Editing a nanobody against a Parcubacteria carbonic anhydrase

The target was a carbonic anhydrase from the Parcubacteria group, possibly just one domain of the protein. The site was mostly helical, with Ile46 to Leu59, including a short loop, on one side and Arg100 to Tyr115 on the other. Every structure here was computed rather than measured, as was every verdict on whether an edit raised, lowered or preserved binding.

Target sequence: MAHHCSTLVLHCIDFRFGKTIKEYLEGKGLLGDADIVAVAGGAKNIADPKFPSDTEFLLRQIDTSKQLHDIHHVVLMNHTDCGAYGGRAAFPDAAAERARLCADLRKAALVIQTYNPRLEVSLSLAVIDGETVRIEEIE

Starting nanobody: QVQLVETGGGLVQPGGSLRLSCTASGFISGILYETWYRQAPGKQRELVAVILTRNGNTNYTDSVRGRFTISRDNTKNMVYLQMNSLKPEDTAVYYCNVFSPDSWGQGTQVTVSS

The two are predicted to dock like this:
Amino acid sequence: MAHHCSTLVLHCIDFRFGKTIKEYLEGKGLLGDADIVAVAGGAKNIADPKFPSDTEFLLRQIDTSKQLHDIHHVVLMNHTDCGAYGGRAAFPDAAAERARLCADLRKAALVIQTYNPRLEVSLSLAVIDGETVRIEEIE
Amino acid sequence: QVQLVETGGGLVQPGGSLRLSCTASGFISGILYETWYRQAPGKQRELVAVILTRNGNTNYTDSVRGRFTISRDNTKNMVYLQMNSLKPEDTAVYYCNVFSPDSWGQGTQVTVSS
Repeated sequence: MAHHCSTLVLHCIDFRFGKTIKEYLEGKGLLGDADIVAVAGGAKNIADPKFPSDTEFLLRQIDTSKQLHDIHHVVLMNHTDCGAYGGRAAFPDAAAERARLCADLRKAALVIQTYNPRLEVSLSLAVIDGETVRIEEIE
Repeated sequence: QVQLVETGGGLVQPGGSLRLSCTASGFISGILYETWYRQAPGKQRELVAVILTRNGNTNYTDSVRGRFTISRDNTKNMVYLQMNSLKPEDTAVYYCNVFSPDSWGQGTQVTVSS
């Protein structure tokens, strides 16, 4: 069996999204082909870290996946109502929340690509919509 | 606590150049990257350029790639943004950031107008 995978996926630890994220990754053919990194706040730890060491640690995880498994792609996933951002209530409306989450995804992608120009980065947002959760791909 | 002071802004004609400077004072440990942002009236603050402390690699948003250059002087602890071929849409207040807290300096105004 090959000892490599194509992708590292970075997402938040939030338990409400686990099933939806797994199903999304399965639909993309990434289960069994992605290293999974789940940390509180997800990509916020690169874009707006509480401590510089948070970003440093995550960049080292990306390095490790490249070294050990030869990844070429990183998927960054943020989600709505994220505790690290203060939840939905921290924003005046859904549009403001989405704008901040997407801005952080884009900043984290630029940092990662500056760190290693050979990595491709894709962005996604897990959105609570009433009682359901969906994954949106972000440009 | 870090204090950031941006300088070098001004009024310039389209096609002109400006060099922005950023000085950081206070204690900062473990800086991994430094950035420039800009904010046009009525718009959200947007990332413009990034430079990594570790190896000096740089990157830019598409709107400025090829026209702007971020650089760092390690001996003076200063970060620069060289802006060439300026366009009216580059008009904004420019901010530097060495760590991503919710605090910002006053920024420096760049106005590109004929």

Numbering runs sequentially along each chain, not by an antibody scheme. Each design was made from the template, meaning the best design so far, and compared with it.

In the first design, Tyr33→Ala in the binder's CDR1 was predicted to diminish affinity sharply. The tyrosine had hydrogen-bonded to the backbone of target Ile46 and rested against Lys107 and Val111, bridging both sides of the site. A methyl group has neither that reach nor a hydroxyl, and no reliable pose emerged.

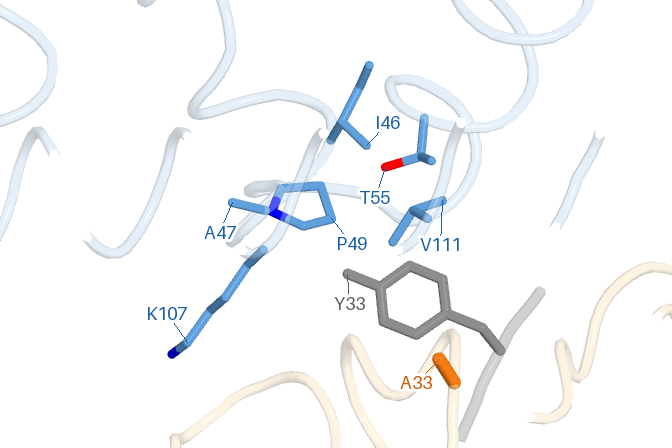
Tyr33→Ala near target Ile46, Lys107 and Val111, with the old side chain gray, the new one orange and target residues blue. Throughout, dashed lines are the polar contacts of just the one model drawn; the description keeps to bonds found in a majority of the models.

With Asn59→Ile in CDR2, binding was expected to fall far below the template's. The asparagine had lain against target Leu110 and Thr114. Isoleucine might look a natural partner for a leucine, but the complex could not be modelled with confidence.

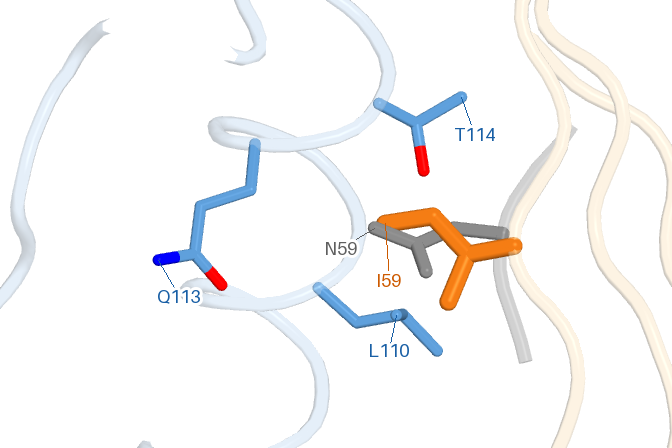
Asn59→Ile with target Leu110, Gln113 and Thr114.

Asn59→His was likewise predicted to compromise binding badly. Histidine kept some polarity but brought a bulkier ring to the position facing target Leu110 and Thr114, and the pose was again uncertain.

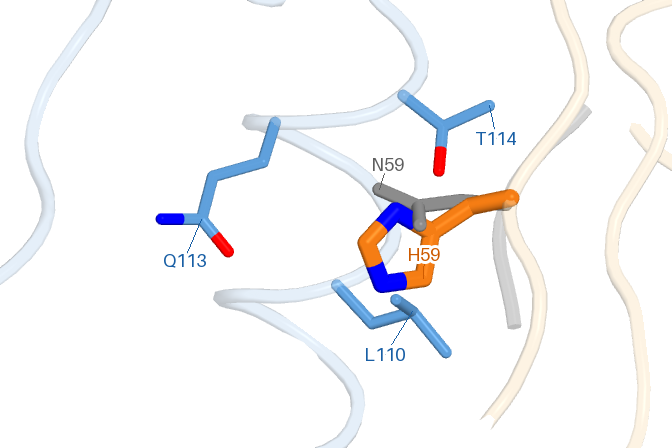
Asn59→His beside target Leu110, Gln113 and Thr114.

Adding Thr58→His and Asn59→Val together made computed binding much weaker. Binder Thr58 had only grazed target Thr114, while valine removed the amide next door. No dependable pose resulted, and the blame could not be divided between the edits.

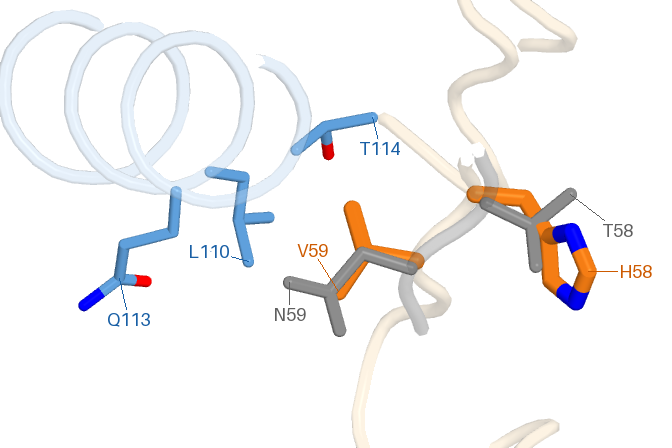
Thr58→His and Asn59→Val with target Leu110, Gln113 and Thr114.

Asn59→Phe seemed, in the calculation, to cost a great deal of affinity, and also gave no trustworthy pose. I inferred that the spot against target Leu110 and Thr114 suited a compact amide better than anything greasier or bulkier.

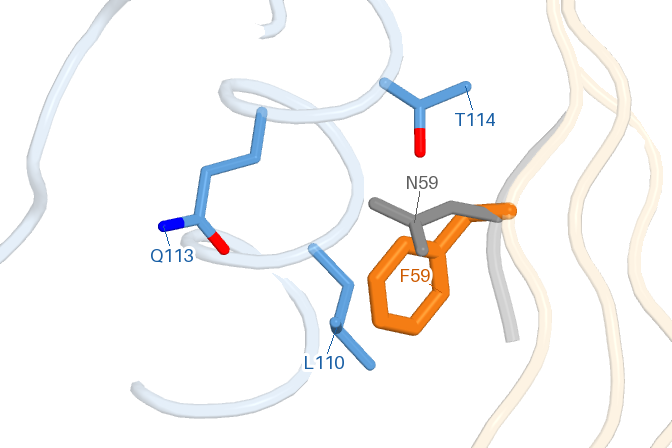
Asn59→Phe near target Leu110, Gln113 and Thr114.

With Leu32→Ile in CDR1, binding was expected to increase, and this design became the template. Both isomers sat against target Thr55 and Glu56. Branching nearer the backbone may have improved the fit or steadied the loop, though the unchanged contacts could not settle that.

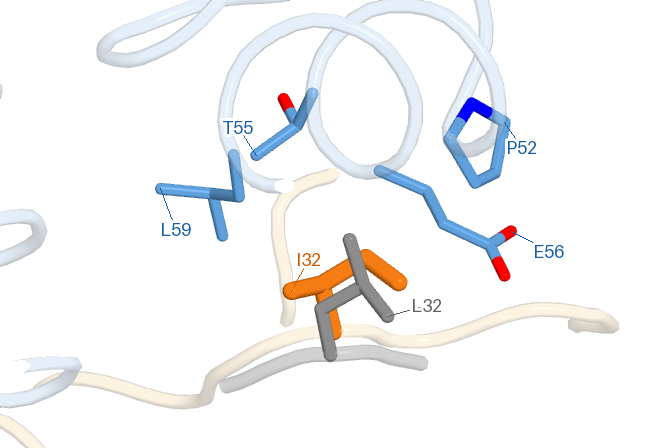
Leu32→Ile with target Pro52, Thr55, Glu56 and Leu59.

Pro101→Ser in CDR3 was predicted to improve binding and was carried forward. Proline had scarcely reached target Asp48, whereas serine hydrogen-bonded to it through both backbone and side chain. Proline lacks a backbone NH and a hydroxyl, so supplying donors near an aspartate plausibly outweighed the contact lost between binder Phe99 and target Phe51.

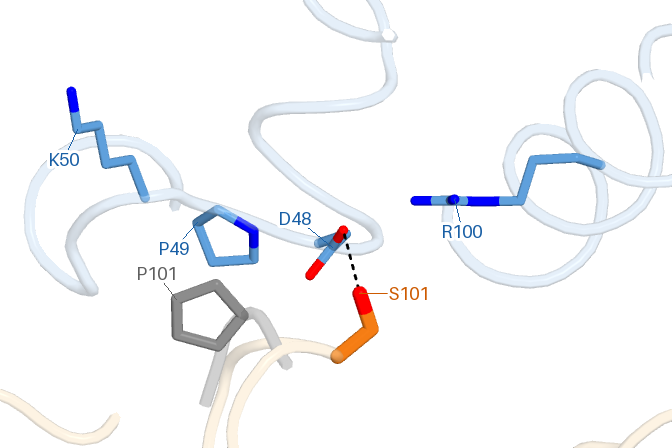
Pro101→Ser with target Asp48, Pro49, Lys50 and Arg100.

Adding Thr58→Ser made modelled binding tighter, and it joined the template. Either residue only brushed target Thr114, and binder Asn57 actually lost its hydrogen bond to the Thr114 backbone. The contacts did not explain the gain.

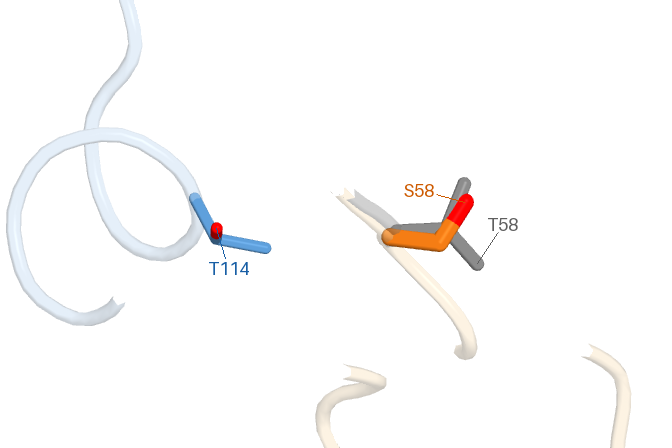
Thr58→Ser beside target Thr114.

Arg54→Trp in CDR2, combined with Ser101→Pro, was predicted to diminish affinity greatly. Tryptophan leaned on target Tyr115, as arginine had. The restored proline touched target Asp48 but gave up serine's hydrogen bonds. That loss probably contributed, given the earlier result at 101, but the tryptophan was never tested alone.

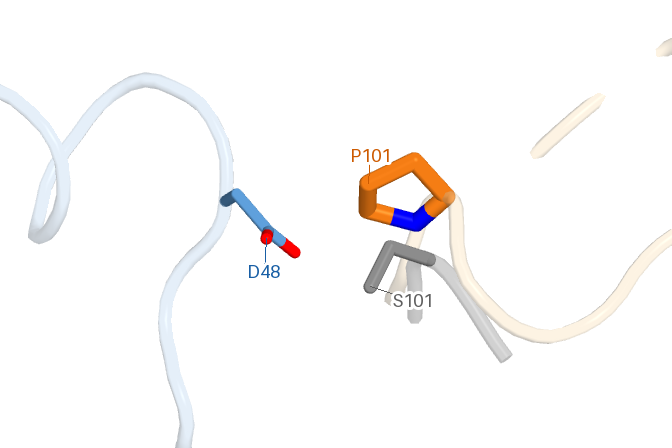
Ser101→Pro beside target Asp48.

With Ser100→Pro in CDR3, binding was expected to drop steeply. The serine had no consistent partner, and proline gained contact with target Pro52. Binder Arg54 also formed a salt bridge with target Asp63, and binder Asn57 regained its hold on target Thr114. However, binder Ser101 lost its backbone hydrogen bond to target Asp48, suggesting that the rigid proline had pulled the loop out of a useful shape.

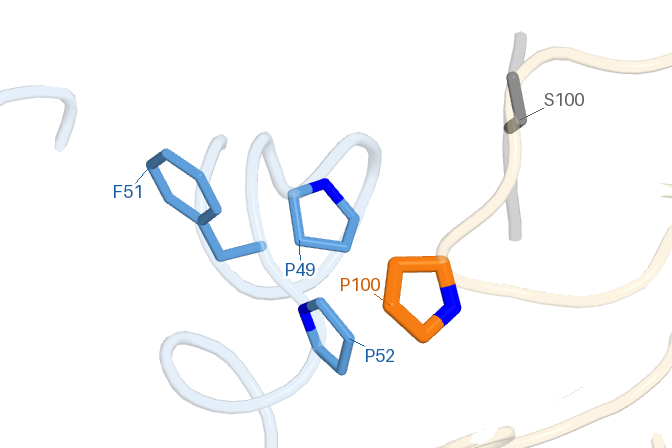
Ser100→Pro, with the old binder laid onto the new pose, near target Pro49, Phe51 and Pro52.

Ser58→Lys was computed to compromise binding. Like serine, lysine hardly met target Thr114, and binder Asn57 recovered its packing and hydrogen bond there. Nothing in the contacts accounted for the decline.

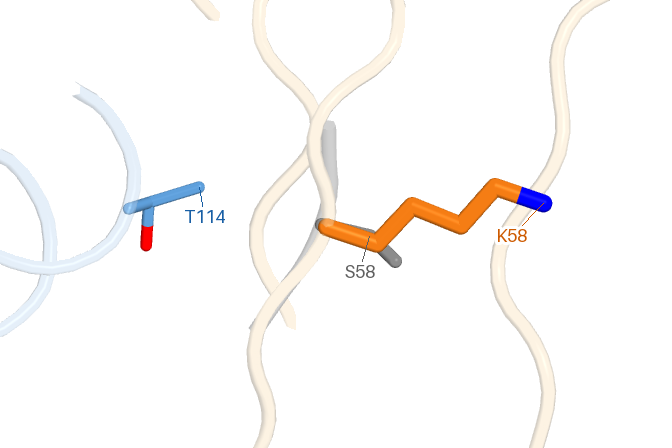
Ser58→Lys beside target Thr114.

Adding Phe99→Gln and Ser101→Arg in CDR3 made predicted binding tighter, and both entered the template. Glutamine kept phenylalanine's packing on target Pro49 and Pro52, while adding a hydrogen bond to Thr55 and another, through its own backbone, to Lys107. Arginine gave up serine's side-chain bond to target Asp48 but kept the backbone one, packed against Asp48 and Arg100, and reached Asp104 for a salt bridge. The new polar contacts apparently outweighed the closeness of like charges, binder Arg101 to target Arg100 and binder Asp102 to target Asp48. Neither edit could be credited alone.

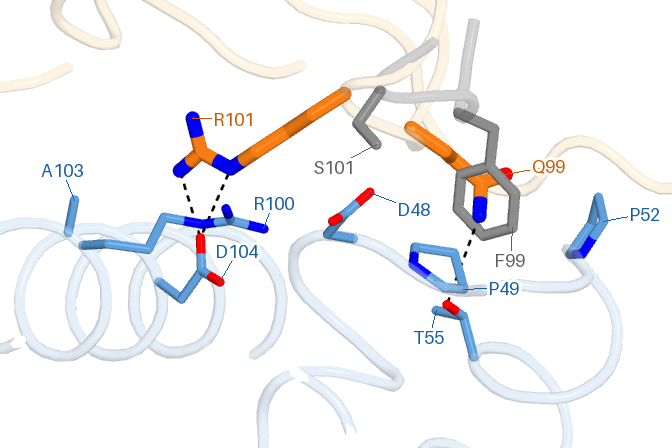
Phe99→Gln and Ser101→Arg with target Asp48, Pro49, Pro52, Thr55, Arg100 and Asp104.

Ser58→Gly with Asn59→Trp seemed, by prediction, to reduce affinity severely. Glycine remained marginal to target Thr114, tryptophan lay on Leu110 and Thr114, and binder Asn57 regained its hydrogen bond. Yet target Lys107 lost the packing of framework residues Tyr37 and Leu47, along with a hydrogen bond that binder Tyr33 made in the template. The large ring may have levered the binder off that helix, although glycine's flexibility could also have mattered.

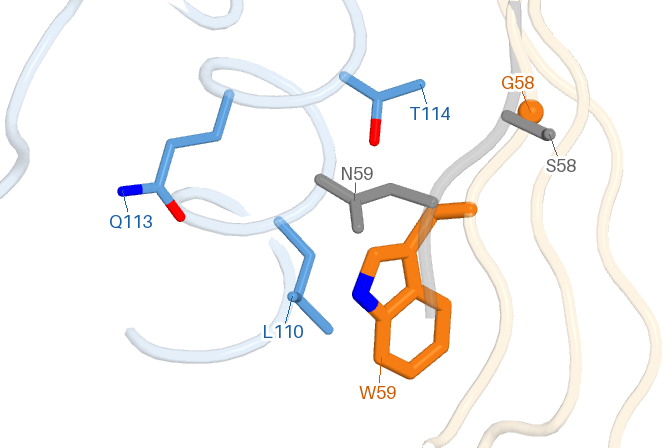
Ser58→Gly and Asn59→Trp with target Leu110, Gln113 and Thr114.

With Tyr33→Ser and Ser58→Ala, binding was expected to decrease drastically. The template's tyrosine hydrogen-bonded to target Lys107 and the backbone of Ile46 and Ala47, and packed on Lys107 and Val111. Serine merely skimmed Val111, while position 58 stayed peripheral. The edits were not separated, but the result echoed alanine at 33, suggesting that a hydroxyl was little use without the ring to position it.

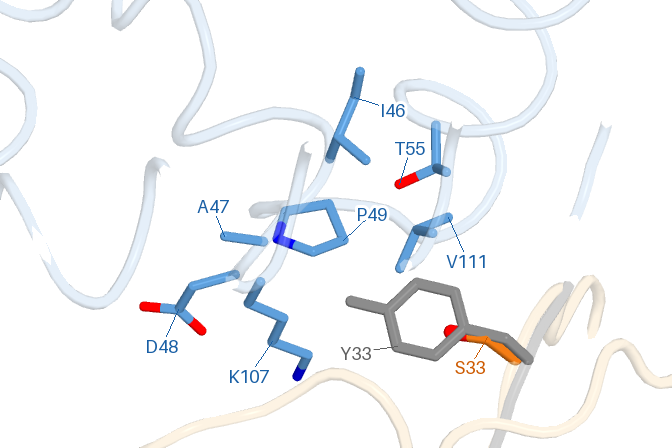
Tyr33→Ser with target Ile46, Ala47, Lys107 and Val111.

Ser29→Arg in CDR1 was predicted to leave binding essentially untouched, and the template stood. Both side chains were at the fringe of target Pro52, so the added charge presumably had little to act on.

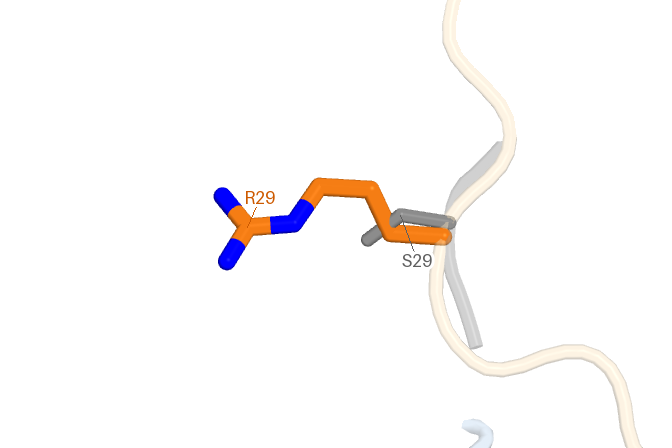
Ser29→Arg, with no target residue close enough to be drawn.

Adding Asn57→Phe in CDR2 made little difference to modelled binding, and it was not kept. Both residues made only glancing contact with target Thr114, though binder Val50 now packed there. The position seemed too peripheral for a ring to matter.

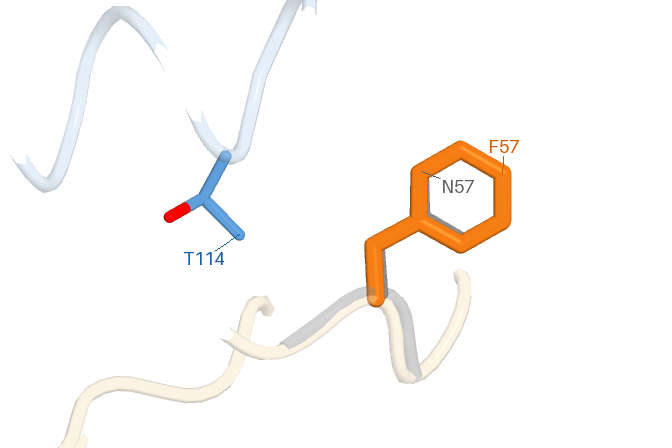
Asn57→Phe beside target Thr114.

Gln99→Leu was predicted to diminish affinity. Leucine still covered target Pro49 and Pro52, but the hydrogen bonds to Thr55 and Lys107 disappeared, as did binder Tyr33's bond to Lys107. This suggested that glutamine's amide supported a polar network that packing alone could not replace.

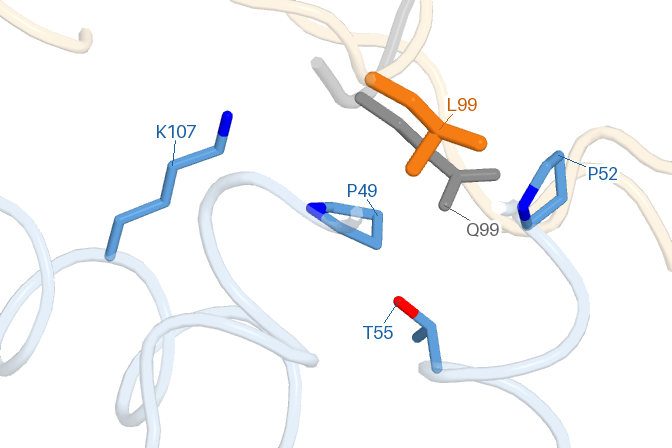
Gln99→Leu with target Pro49, Pro52, Thr55 and Lys107.

The best design therefore carried Leu32→Ile, Thr58→Ser, Phe99→Gln and Pro101→Arg, the last by way of serine. It had a confidently modelled interface and was predicted to bind far better than the starting nanobody.

Final nanobody: QVQLVETGGGLVQPGGSLRLSCTASGFISGIIYETWYRQAPGKQRELVAVILTRNGNSNYTDSVRGRFTISRDNTKNMVYLQMNSLKPEDTAVYYCNVQSRDSWGQGTQVTVSS

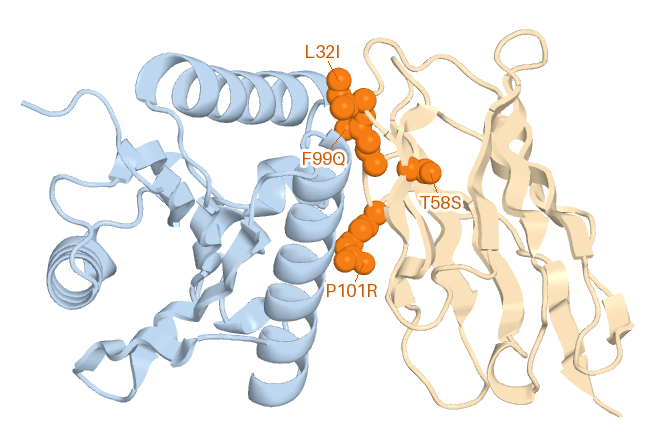
The whole final complex, with the target pale blue, the binder pale orange and side chains that differ from the start as orange spheres.

For this target, the predictions favored a tyrosine at binder position 33, spanning from the Ile46 and Ala47 backbone to Lys107 and Val111. Binder Tyr37, Leu47, Val50 and Leu52 covered the target helix from Lys107 to Tyr115, though none was varied. Beside them, position 59 did best as asparagine, and the preferred residues at 32 and 58 were isoleucine and serine, for reasons the contacts left open. In CDR3, the predictions favored a glutamine at 99 that could both pack and hydrogen-bond, and a residue at 101 whose backbone could bond to target Asp48, with arginine also reaching Asp104. They argued against shrinking Tyr33, putting greasier or bulkier residues at 59, or placing lysine at 58, leucine at 99 or proline at 100 or 101. The larger side chains tried at the peripheral positions 29 and 57 brought no predicted benefit.